The target is ribosomal protein S18 acetylase RimI from Roseobacteraceae.

Target sequence: MRHPFFIRPAQRDDRDALNRLFSASYPELLPQDYDAEVLEGALPLITRAQDALLTSGTYFLAECAETDEVVGAGGWTDFGPLRGAGDAHQGHVRHVATRADWLRRGVAKALIEVTLASAGAHGMTKLSCMSTHTAQAFYRMMGFSEQGEVELTLAPGVHFPAVQMQMALN

Starting minibinder: MNKNLFGFFYVKKIKDDDGSYVIYQFAVENPNGKKRWFFAVRDDDDDDDDSFEAFYEKYKDKIDEILLILAALLEQ

Nothing here is measured in a lab: every structure and every effect on binding is a computed prediction.

## Mutant 1: Y21S and L70F

With Y21S and L70F, predicted binding to the target moves downward. In the binder's second strand, Y21 lies against target R105 and G106, while the small serine instead hydrogen-bonds to target R2. Helix residue 70 keeps target P9 and adds F60, but the binder shifts, losing its D18 salt bridge to target R104. The starting design remains the incumbent.

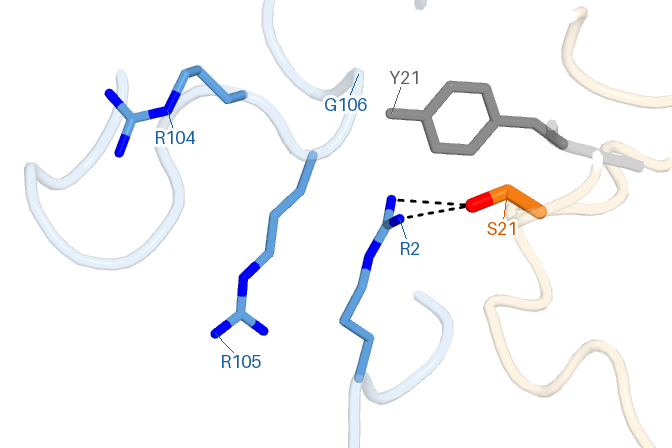
Y21S near target R2, R104, R105 and G106, with the old side chain gray, the new one orange and target residues blue. Each close-up shows one of several predicted models, with close polar atoms joined by dashes; the discussion ignores those that don't recur across predictions.

## Mutant 2: F39Y

The complex bearing F39Y is predicted to be tighter than the incumbent's. Position 39, in the binder's third strand, makes a backbone hydrogen bond with target I7 and touches V114. Tyrosine keeps both and also packs against I7, suggesting room for a longer aromatic side chain. F39Y is carried forward.

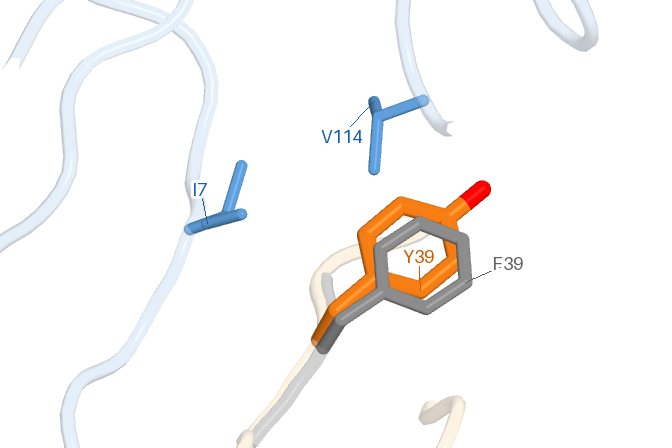
F39Y beside target I7 and V114.

## Mutant 3: F55I

F55I loosens the binder's modelled hold on the target. From the binder's helix, F55 covers target P4 and F6, whereas isoleucine makes no lasting contact. The shorter, branched side chain probably cannot span that hydrophobic patch, and F55 stays.

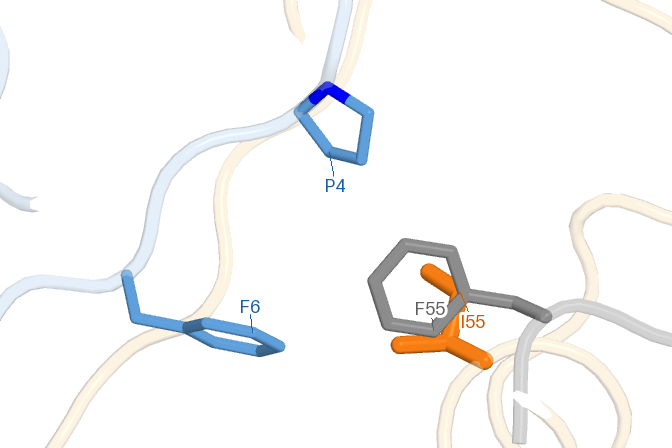
F55I beside target P4 and F6.

## Mutant 4: Y39W and I66R

Modelling suggests that, with Y39W and I66R, the binder gains affinity. Tryptophan retains target I7 and V114 and extends to F60. In the binder's helix, I66 rests on target F6 and R8; arginine keeps F6 and forms salt bridges with target E63 and D68, although it sits near the positive R8 and binder K62 loses its own bridge to E63. Either replacement could supply the gain, and both enter the incumbent.

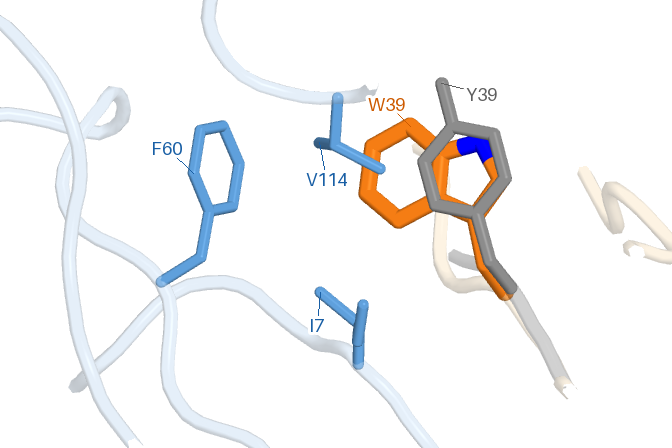
Y39W among target I7, F60 and V114.

## Mutant 5: W39Y and V41I

The W39Y, V41I mutant is predicted to bind less avidly than the incumbent. Returning to tyrosine gives up target F60. Further along the strand, residue 41 keeps its backbone bond to target F5 but trades A110 for I7, and binder K12 loses a salt bridge to target E113. The result fits a preference for tryptophan without proving it, and neither replacement is kept.

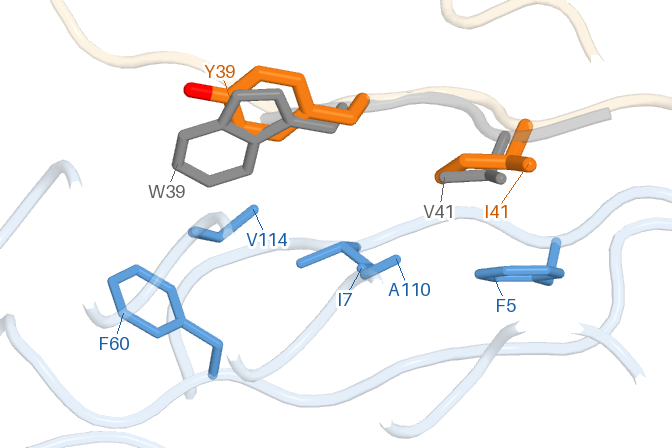
W39Y and V41I among target F5, I7, F60, A110 and V114.

## Mutant 6: F55I

In the current incumbent, F55I appears strongly detrimental to predicted binding. Binder F55 here contacts target P4, and with isoleucine the model cannot place the binder reliably. A second loss from this single replacement suggests that the ring matters, so it stays.

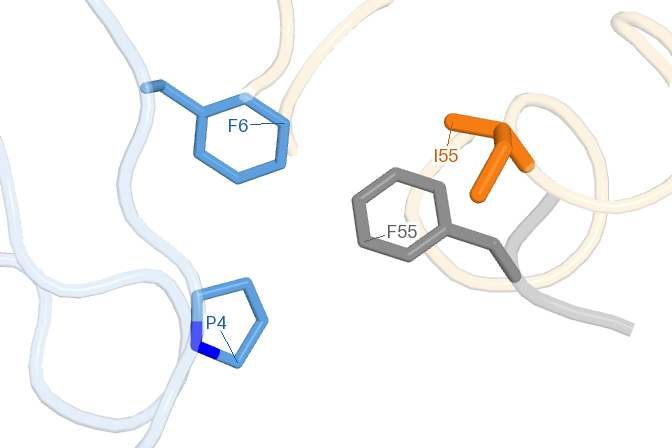
F55I near target P4 and F6, with the mutant laid onto the earlier design's pose.

## Mutant 7: K15E and D44A

With K15E and D44A, predicted binding moves in neither direction. Neither original residue holds the target steadily. E15, in the binder's first strand, gains a hydrogen bond to target K109 through its backbone, which requires no particular side chain, while A44 in a loop remains out of contact. The incumbent is unchanged.

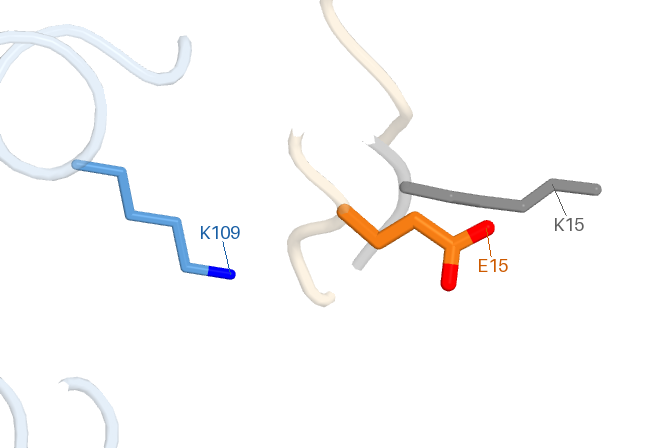
K15E beside target K109.

## Mutant 8: I63T and R66V

The complex bearing I63T and R66V is expected to be looser than the incumbent's. Binder I63 rests on target F6, which the smaller, more polar threonine only grazes. Valine at 66 touches target R8 but gives up F6 and both salt bridges. Binder K62 regains target E63, apparently too little compensation, and the pair is dropped.

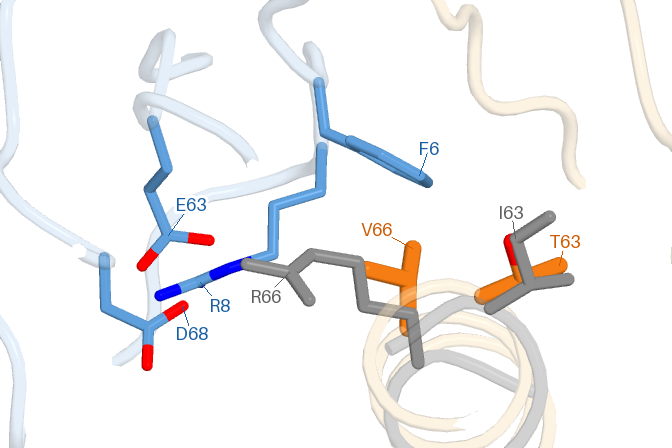
R66V and I63T near target F6, R8, E63 and D68.

## Mutant 9: F38Y, V41I and F55M

Together, F38Y, V41I and F55M greatly loosen the predicted hold. In the incumbent, F38 lies on target F6 and R8, V41 on F5 and A110, and F55 on P4. The mutant has no dependable modelled position and is discarded. Losing the ring at 55 is a plausible cause, but the other two replacements cannot be cleared.

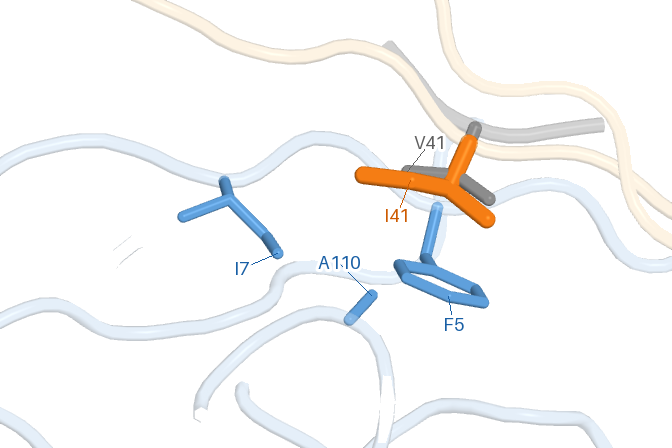
V41I near target F5, I7 and A110.

## Mutant 10: Y21E, R42V and R66H

Modelling suggests that the binder loses affinity with Y21E, R42V and R66H. Glutamate at 21 abandons target R105 and G106 and brings a negative charge near target E113. Histidine at 66 keeps target F6 but neither salt bridge, while strand position 42 is marginal with either residue. Repulsion and lost charge pairs may both contribute, and the incumbent stands.

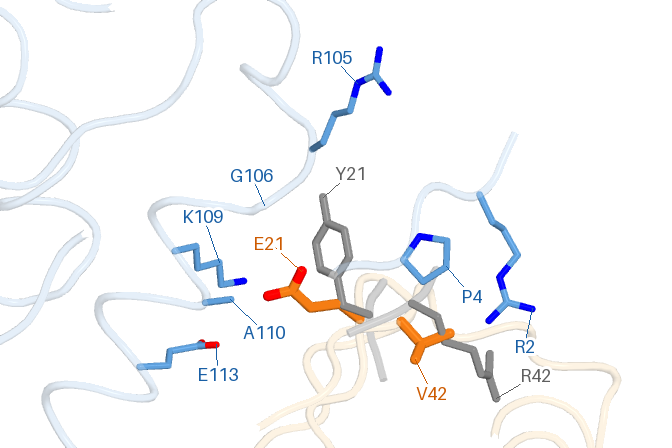
Y21E and R42V with target R2, P4, R105, G106, K109, A110 and E113.

## Mutant 11: K12I, F38W and R66F

The K12I, F38W, R66F mutant is predicted to bind far less avidly than the incumbent. It removes the charges that pair binder K12 with target E113 and binder R66 with target E63 and D68, and enlarges the ring beside target F6 and R8. No reliable complex emerges to show which matters most, and all are dropped.

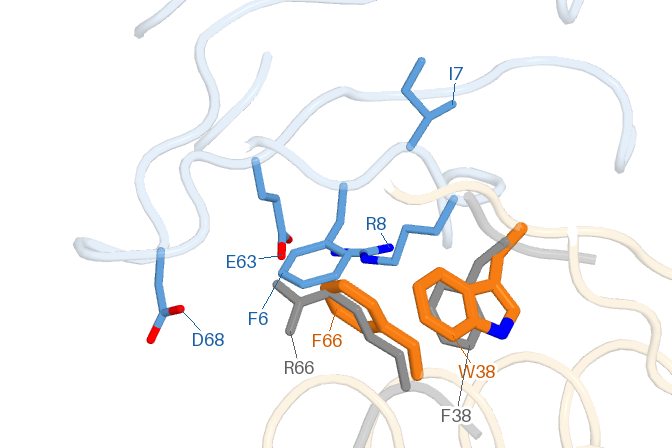
R66F and F38W near target F6, I7, R8, E63 and D68.

## Mutant 12: I23M

I23M appears inconsequential for predicted binding. In the binder's second strand, the longer methionine reaches target A110 and V114, where isoleucine has no steady contact. Binder I14 meanwhile loses target E113, perhaps offsetting the gain. I23 stays.

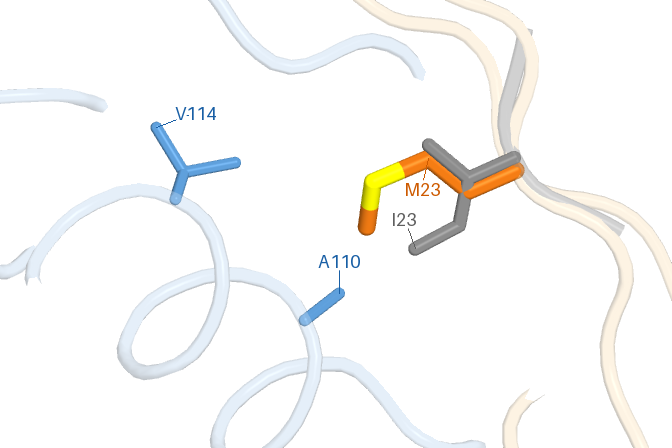
I23M beside target A110 and V114.

## Mutant 13: I14F, Y59Q and I63Y

With I14F, Y59Q and I63Y, predicted binding moves sharply downward. In the incumbent, I14 meets target K109 and E113, I63 meets F6, and Y59 lies against P4, A65 and E66, hydrogen-bonding to the last. Crowding at 14 or 63, or losing the ring at 59, could be responsible, but the model finds no trustworthy arrangement to inspect. None is kept.

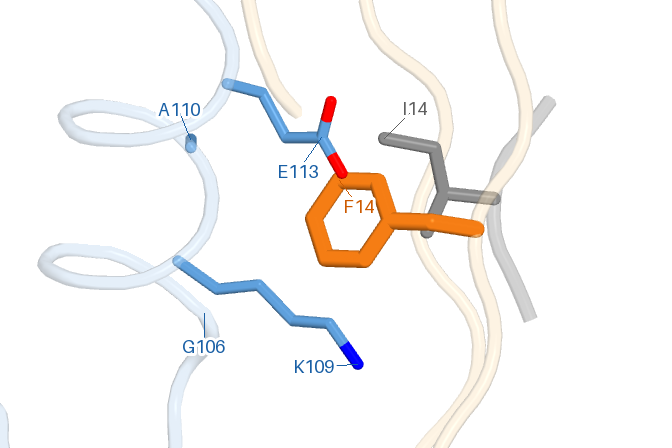
I14F near target G106, K109, A110 and E113.

## Mutant 14: D18N and D43E

The complex bearing D18N and D43E is predicted to be about as tight as the incumbent's. In a binder loop, neutral N18 still touches target R104 but loses the salt bridge, while E43 in the third strand preserves the bridge to target R2. The charge at 18 thus seems dispensable in this pairing. The incumbent remains.

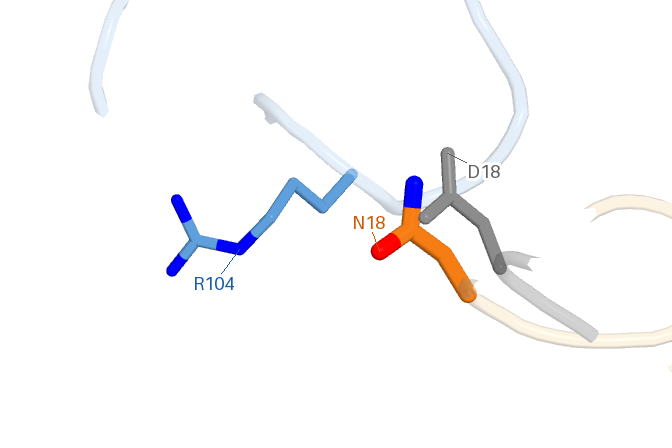
D18N beside target R104.

## Mutant 15: W37H, A40L and K62R

W37H, A40L and K62R leave the modelled hold neither tighter nor looser. On the binder's third strand, residue 37 still only brushes target P9, and residue 40 still meets F6. In the helix, R62 keeps target F6 and A65 while switching its salt bridge from D68 to E66. These similar contacts fit the even outcome, and nothing is adopted.

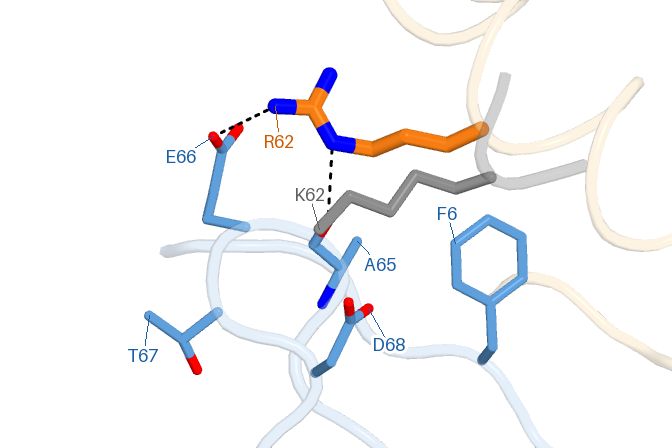
K62R with target F6, A65, E66, T67 and D68.

## Mutant 16: D18E, R42I and D49E

Modelling suggests that the binder gains affinity with D18E, R42I and D49E. E18 keeps the salt bridge to target R104, residue 42 still only skims target P4, and loop residue 49 remains out of contact. Binder K12 adds packing against target E113, while Y21 loses a hydrogen bond to target G106. These contacts do not explain the gain, but all three replacements enter the incumbent.

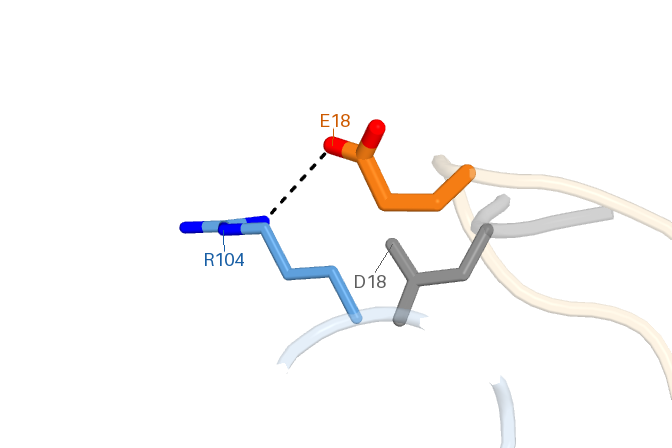
D18E beside target R104.

## Mutant 17: Y59N

The Y59N mutant is expected to bind far less avidly than the incumbent. From the binder's helix, Y59 packs against target P4 and A65 and hydrogen-bonds to target E66. Asparagine only grazes F6 and A65, and binder K62 loses target F6. Tyrosine probably supplies both a broad ring and the reach for that bond, and it stays.

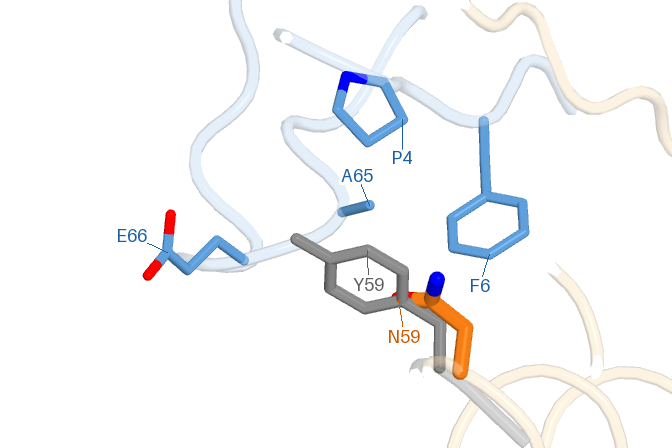
Y59N near target P4, F6, A65 and E66.

## What the target wants

Mutant 16 is the best design overall, predicted to bind far better than the start. It carries D18E, F39W, R42I, D49E and I66R.

Final sequence: MNKNLFGFFYVKKIKDDEGSYVIYQFAVENPNGKKRWFWAVIDDDDDDEDSFEAFYEKYKDKIDERLLILAALLEQ

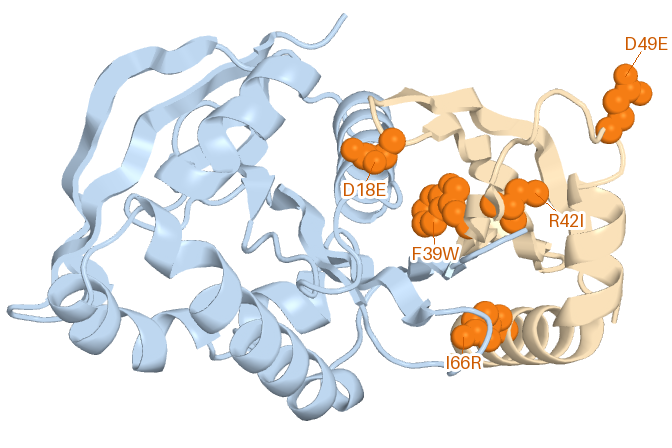
The final complex, with the target pale blue, the binder pale orange and side chains that differ from the start as orange spheres.

The predictions favor a binder strand that pairs backbone to backbone with target F5 and I7, through positions 41 and 39. Position 39 suits a large aromatic, with tryptophan reaching target I7, F60 and V114. Binder F38, A40, F55 and I63 gather around target F6, while F55 and Y59 cover target P4. The rings at 55 and 59 have the clearest support, since replacing either alone weakens predicted binding.

Around this hydrophobic core, the predictions favor complementary charges, though the evidence comes from combined replacements. Binder R66 pairs with target E63 and D68, and binder K12 with target E113. Acidic residues at 18 and 43 meet target R104 and R2, although the charge at 18 seems optional. Binder I14 and Y21 cover the target helix and the loop before it.

The changes to avoid are shrinking F55 or Y59 and, less certainly, replacing Y21 with a small or acidic residue or removing the positive charge at 66. Extra contacts alone, as at position 23, need not improve predicted binding.